# Designing a minibinder against a phosphatase-like domain

The target is a bacterial beta-lactamase hydrolase-like protein phosphatase-like domain-containing protein.

Target sequence: MMSDAFSAIHNYRAVDDRLGTSGQPTEAQLADVARAGFMTVINLALHDDPRYSLADEAGTVRSLGLDYVHIPVQFVAPKQSELLAFFDAMDARTEEKVWMHCAANYRVTVFLGLYRMVRQGWPRERAFELMDGLWKPNDVWAAFIEEALAKKPSP

Starting binder sequence: GESDEERIRRNLAKFREMLKEYPARNAVRWLLSQFEESARLQVRVAEIVAKEYGKKSPEIIRALILFLKRYVGEENPLARSLIEEAEKLLQ

The two are predicted to dock like this:
Amino acid sequence: MMSDAFSAIHNYRAVDDRLGTSGQPTEAQLADVARAGFMTVINLALHDDPRYSLADEAGTVRSLGLDYVHIPVQFVAPKQSELLAFFDAMDARTEEKVWMHCAANYRVTVFLGLYRMVRQGWPRERAFELMDGLWKPNDVWAAFIEEALAKKPSP
Amino acid sequence: GESDEERIRRNLAKFREMLKEYPARNAVRWLLSQFEESARLQVRVAEIVAKEYGKKSPEIIRALILFLKRYVGEENPLARSLIEEAEKLLQ
Repeated sequence: MMSDAFSAIHNYRAVDDRLGTSGQPTEAQLADVARAGFMTVINLALHDDPRYSLADEAGTVRSLGLDYVHIPVQFVAPKQSELLAFFDAMDARTEEKVWMHCAANYRVTVFLGLYRMVRQGWPRERAFELMDGLWKPNDVWAAFIEEALAKKPSP
Repeated sequence: GESDEERIRRNLAKFREMLKEYPARNAVRWLLSQFEESARLQVRVAEIVAKEYGKKSPEIIRALILFLKRYVGEENPLARSLIEEAEKLLQ
């Protein structure tokens, strides 16, 4: 079960002992993430959202001894190159705790779901279960998902 | 300006404060990142930490080994030597 420290983080969804997902944490909540032993924060949101963006998230995260990976994904126009960058970031960090977030955990639930299918062979219905009770992809994101799955090369 | 020794002393003081609140991996990574421009300084500060904490702090020693391998590389002879010494401390 998830830590009580994380339950207040916007749209938090526990995944397992190594992975946490959420919408935008506050600076104090990023410190809680560091105290829990996370070593990397991956942020898929833009830095210019006045409702959610921190003033200097990279500086905050690095001051806590974490690596910061920023892959800005326009919500209305996600790109396959951004998904591949996310896959590379995840593949580089299989032995450490990773916190993934965006503004509302919508982009993250899609990107992680695709990672589960493409890199880890999960069945589709399980791969996207973090969306349950959170959101359903619109037409843009549904098409993005289908495009990513169609590009998967067969060995 | 600030000498290498003054810089090391200042960052070690902050590192010791971080250990009171954060896991060893976070504190060690933060400390090494303060010297990311110089593998020589990263190895030197890691050596000081390894000597100060030794066998009593295996999580610190494991973190030093991890981040020396990741950010300096075992092809660097000073890092390789320190990694070997640190691994003996964990035996």

None of these binders was made or tested; all structures and binding effects are predictions.

## Trial 1

Problem: Is the E21->W variant expected to keep, gain or lose binding relative to the starting design?

Solution: It is expected to lose a great deal. E21, in the binder's first helix, rests against target R35 and forms a salt bridge with it. With tryptophan there, the binder cannot be placed reliably on the target. The lost negative charge, the added bulk or both may be responsible. The starting design stays.

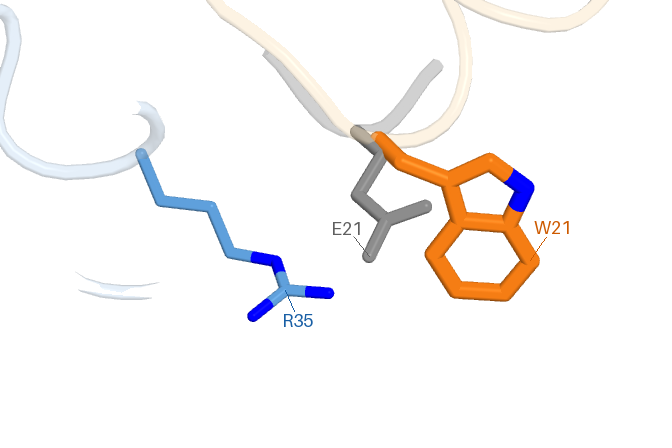
E21->W beside target R35, with the old side chain gray, the new one orange and the target residue blue. In every panel, a dashed line is a polar contact in that particular model; the discussion ignores those that don't recur across predictions.

## Trial 2

Problem: How would Y22->E/P23->K/F67->M change the binder's engagement with the target?

Solution: It greatly weakens predicted engagement. In the binder's loop, Y22 lies against target A34, R35 and L64, and P23 against R35, while F67 in helix 4 meets target M39. The variant has no dependable bound arrangement. Putting charges in place of the loop's rings may spoil its fit, but the replacements cannot be judged separately. None is kept.

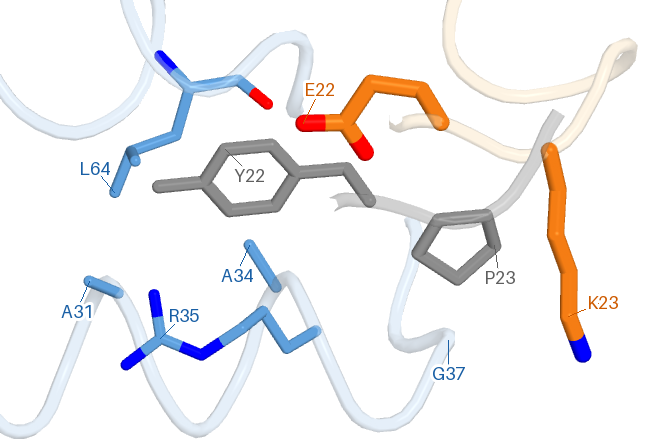
Y22->E/P23->K with target A31, A34, R35, G37 and L64.

## Trial 3

Problem: True or false: the E87->R variant would outperform the best design so far in binding the target.

Solution: False, the two are predicted to roughly tie. Neither side chain at this helix 5 position makes lasting contact with the target, which probably explains why reversing the charge matters so little. E87 stays.

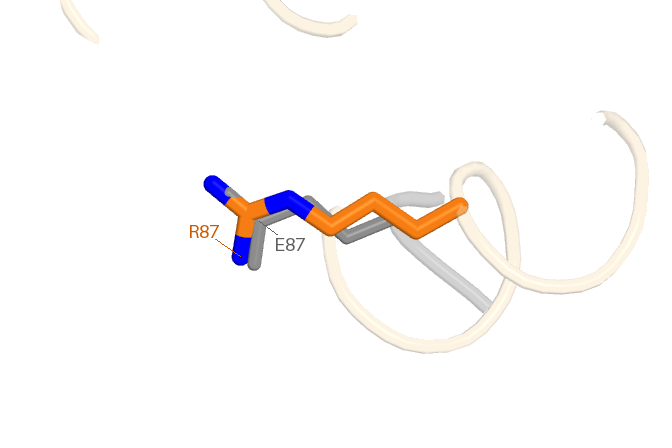
E87->R, with no target residue near enough to be drawn.

## Trial 4

Problem: What happens to binding if we go with R29->N/L66->R/Y71->K?

Solution: Predicted binding improves. In binder helix 2, R29 touches target M39 and forms a salt bridge with target D67. The shorter N29 still meets M39, hydrogen-bonds to D67, and settles against target G65, bonding to its backbone. In helix 4, L66 and Y71 have no stable partners on the target, whereas R66 and K71 form salt bridges with target E96 and D67, respectively.

Positive side chains plausibly suit this acidic patch, although no single replacement can take the credit. The gain comes despite binder R70 now lying near the similarly charged target R93. All three replacements are carried forward.

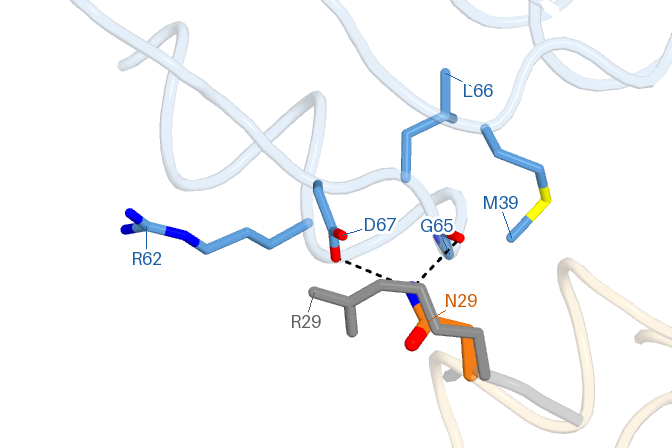
R29->N with target M39, R62, G65, L66 and D67.

## Trial 5

Problem: What is M18->I/E21->H likely to do to binding?

Solution: It is predicted to diminish it sharply. In helix 1, M18 only grazes target S63 and L64, while E21 pairs with target R35. No reliable complex emerges for the variant. Histidine cannot supply glutamate's negative charge, a possible echo of trial 1, though isoleucine may also contribute. Both replacements are dropped.

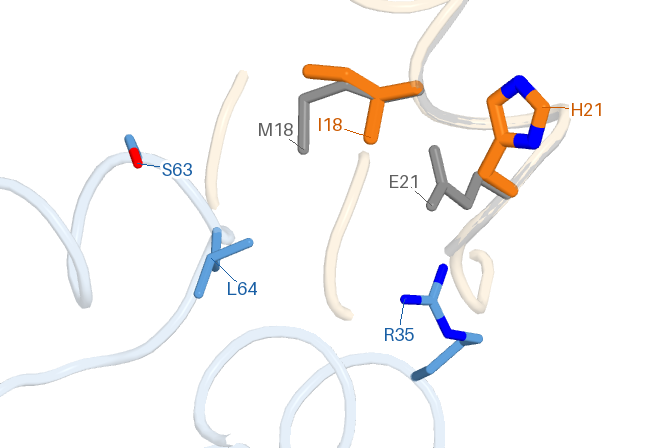
M18->I/E21->H with target R35, S63 and L64.

## Trial 6

Problem: Should we expect the R25->P variant to keep, gain or lose binding?

Solution: It is expected to gain binding. Arginine and proline both lie against target M39, so the contacts do not explain the improvement. Position 25 is at the start of binder helix 2, where proline is often well tolerated and might steady the backbone. P25 joins the best design so far.

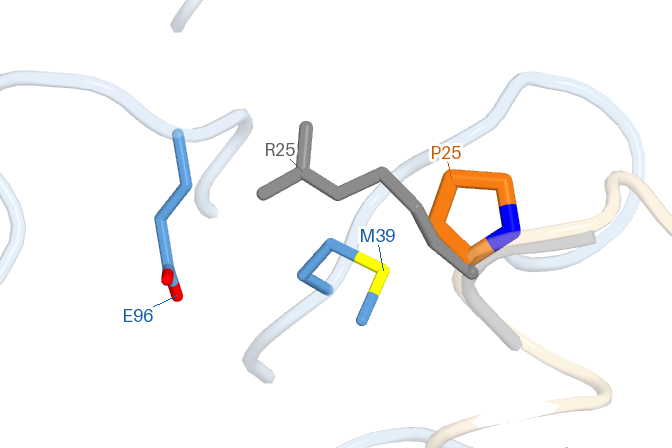
R25->P with target M39 and E96.

## Trial 7

Problem: How would N29->H/R66->K alter engagement with the target?

Solution: It weakens modelled engagement. Binder H29 preserves asparagine's hydrogen bonds to target G65 and D67, as well as its contact with M39. At binder position 66, arginine's salt bridge with target E96 gives way to a hydrogen bond from lysine to the backbone of target E95. Losing that charge pair is a plausible cause, but histidine's bulk may matter too. N29 and R66 remain.

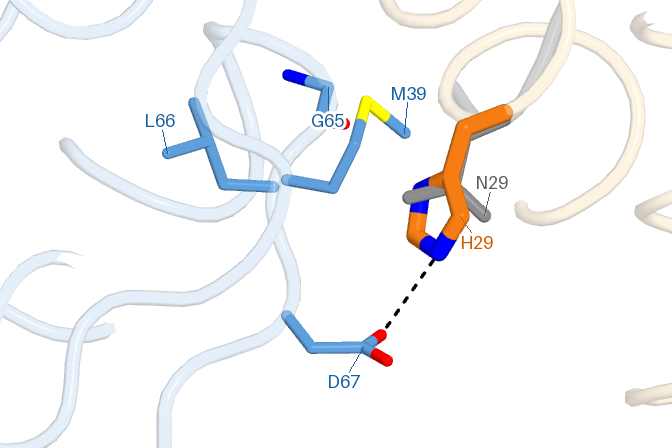
N29->H with target M39, G65, L66 and D67.

## Trial 8

Problem: True or false: Y22->W/P25->V/W30->F would bind better than the best design so far.

Solution: False, it is predicted to fall far short. In the binder's loop, W22 keeps tyrosine's contacts with target A34 and R35 but misses L64. In helix 2, V25 still meets target M39, and F30 touches target L64 as well as S63.

Elsewhere, binder N26 and Q34 gain hydrogen bonds to the target backbone, but binder E21 and P23 stop nestling against R35, and N29 leaves M39. This suggests a shifted fit for which the new bonds do not compensate. The variant is set aside.

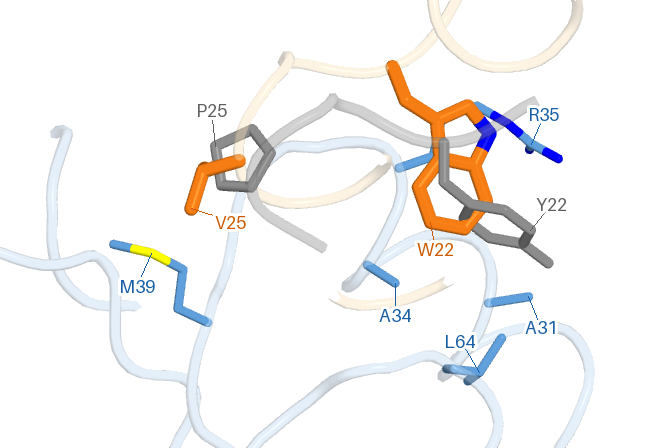
Y22->W/P25->V with target A31, A34, R35, M39 and L64.

## Trial 9

Problem: What happens to binding with A63->G/A86->L?

Solution: Computed binding improves. Neither position, in binder helices 4 and 5 respectively, holds a contact with the target before or after. However, binder N26 now rests against target G65, and binder R66 gains contact with target M39 and a salt bridge with D67. The effect is probably indirect, perhaps through how the binder's helices settle together. Both replacements are carried forward, their separate contributions unknown.

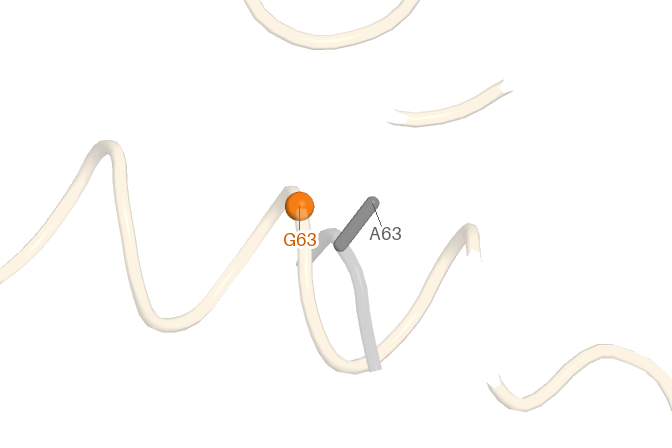
A63->G, with no target residue close enough to show.

## Trial 10

Problem: What is E21->D/N29->H/K71->R likely to do to binding?

Solution: It is expected to diminish it greatly. Binder D21 keeps glutamate's charge but hardly reaches target R35, and the salt bridge disappears. Binder H29 still bonds to target D67 and now touches L66, but loses M39 and the G65 backbone bond. Binder R71 pairs with D67 as lysine does, and binder R70 joins it. That extra pairing apparently cannot offset the shorter acid and the altered fit at position 29. Nothing is kept.

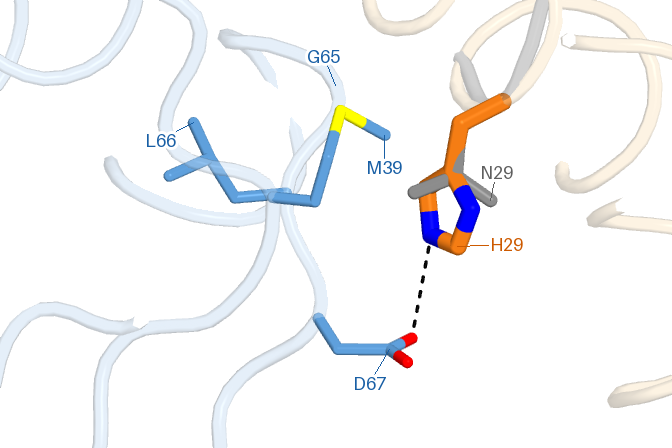
N29->H among target M39, G65, L66 and D67.

## Trial 11

Problem: Is the M18->T/R66->Y variant expected to keep, gain or lose binding?

Solution: A large loss is expected. Binder T18 gives up methionine's light touch on target S63, L64 and G65. Binder Y66 lies against target E96 and hydrogen-bonds to it, but lacks arginine's M39 contact and salt bridges with D67 and E96. Binder R70 picks up D67, while N26 slips off G65. A neutral ring probably serves this acidic patch poorly, though threonine may share the blame. Both replacements are discarded.

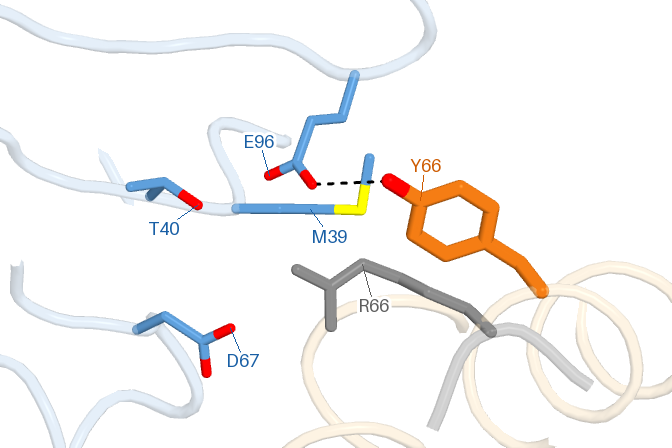
R66->Y with target M39, T40, D67 and E96.

## Trial 12

Problem: How would P23->W/N29->Y/W30->Y change engagement with the target?

Solution: It severely weakens predicted engagement. Beforehand, binder P23 meets target R35, N29 bonds to target G65 and D67, and W30 lies against target S63. Afterward, the binder's placement is too uncertain to assign contacts. Large rings at positions 23 and 29 may crowd sites that accommodate compact residues. The best design so far is unchanged.

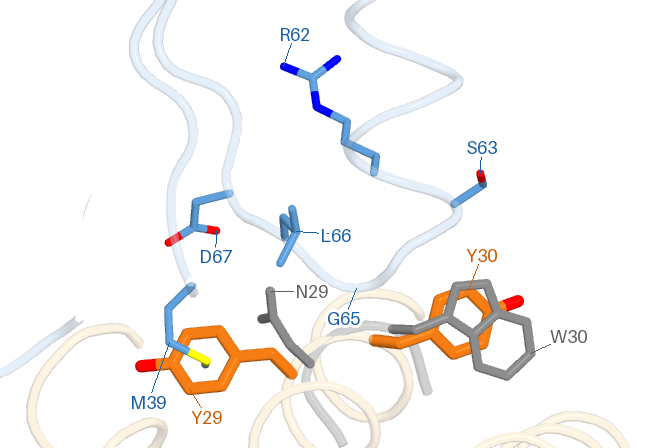
N29->Y/W30->Y with target M39, R62, S63, G65, L66 and D67.

## Trial 13

Problem: True or false: the P23->F/R66->Y variant would outperform the best design so far.

Solution: False, it is predicted to underperform by a wide margin. It removes the loop proline that touches target R35 and the arginine that bridges target D67 and E96, and no trustworthy bound structure results. Lost loop rigidity and lost charge are both reasonable explanations. P23 and R66 stay.

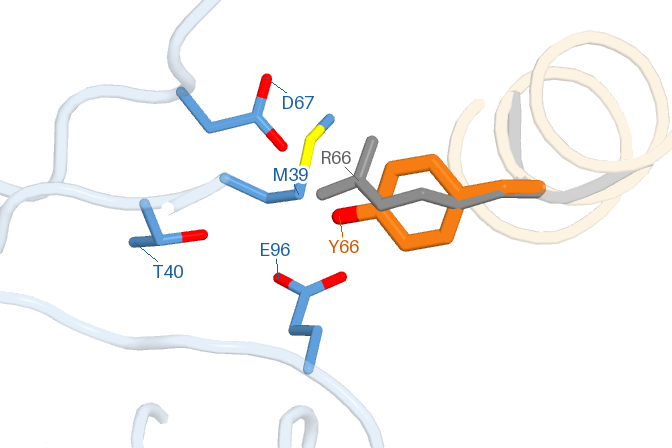
R66->Y, overlaid on the earlier design's pose, with target M39, T40, D67 and E96.

## Trial 14

Problem: What happens to binding if we make E21->D/R66->M/R70->D?

Solution: Predicted binding gets much weaker. Binder D21 only brushes target R35, and M66 only brushes target M39, leaving neither position with a salt bridge. In helix 4, R70 hydrogen-bonds to the backbone of target A92, near R93; D70 removes that possible repulsion but finds no lasting partner. Binder N26 also loses target G65, and N29 its bond to target D67. The loss of so much polar pairing probably explains the result, and the variant is dropped.

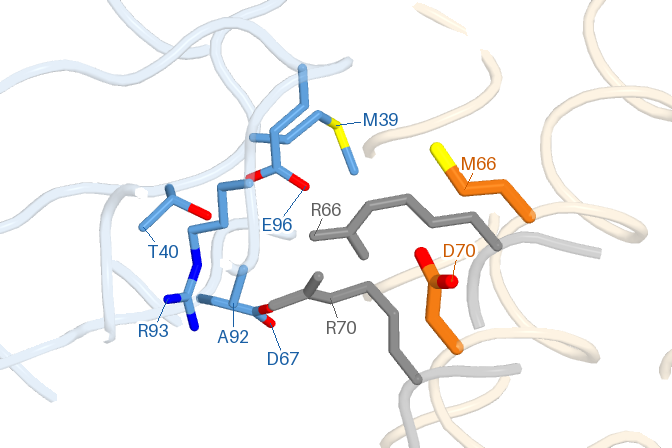
R66->M/R70->D with target M39, T40, D67, A92, R93 and E96.

## Trial 15

Problem: What is E21->R/N26->H likely to do to binding?

Solution: It is predicted to diminish it. In helix 2, H26 keeps asparagine's bond to the target F38 backbone, adds one to the A34 backbone, and spreads beyond G65 onto A34, G37, M39 and L66. However, binder N29 loses M39, and binder R21 scarcely meets target R35, with like charges where there was a salt bridge. The charge reversal may outweigh any benefit from histidine, whose own effect is unknown. Neither replacement is kept.

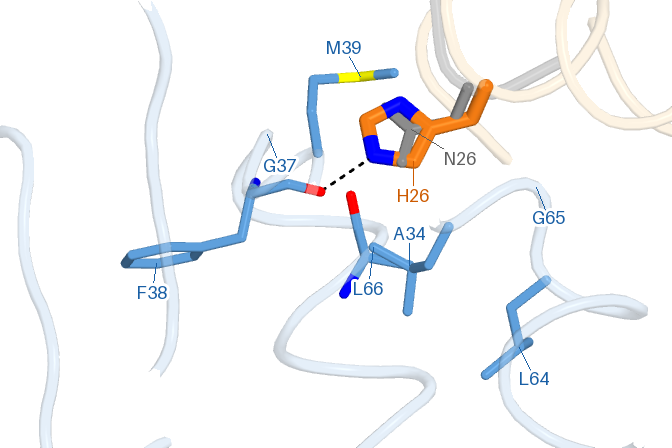
N26->H with target A34, G37, F38, M39, L64, G65 and L66.

## The final design and what the predictions favor

The best design overall comes from trial 9. It carries R25->P/R29->N/A63->G/L66->R/Y71->K/A86->L and is predicted to bind far better than the start, with a confidently modelled interface.

Final binder sequence: GESDEERIRRNLAKFREMLKEYPAPNAVNWLLSQFEESARLQVRVAEIVAKEYGKKSPEIIRGLIRFLKRKVGEENPLARSLIEELEKLLQ

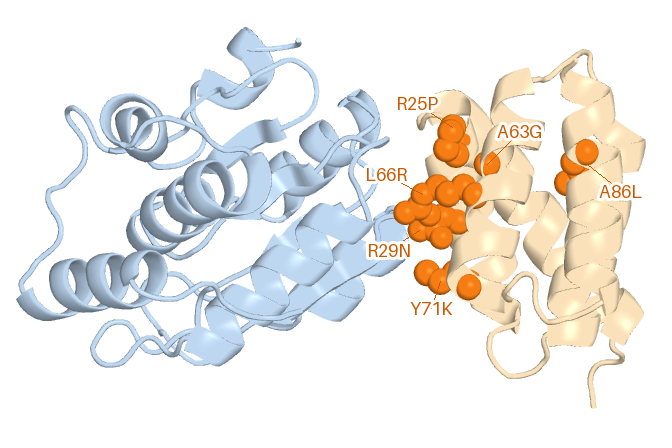
The final complex, with the target pale blue, the binder pale orange and side chains that differ from the start as orange spheres.

Around target R35, the predictions favor an acid with enough reach, binder E21, followed by Y22 and P23 fitting against the target's helical surface. Along binder helix 2, they favor proline at 25 against target M39, and compact hydrogen-bonding side chains: N26 for the target F38 backbone and N29 for target G65 and D67. Binder W30 supplies an aromatic contact with target S63.

Facing target D67 and E96, the predictions favor long, positive side chains, binder R66 and K71. Away from the interface, they favor binder G63 and L86 as a pair.

They disfavor shortening, neutralizing or reversing the acid at binder position 21, giving up arginine at 66, and placing aromatic rings at 23 or 29. Apart from E21->W and R25->P, this evidence comes from combined replacements, so it supports the overall pattern more firmly than any single choice.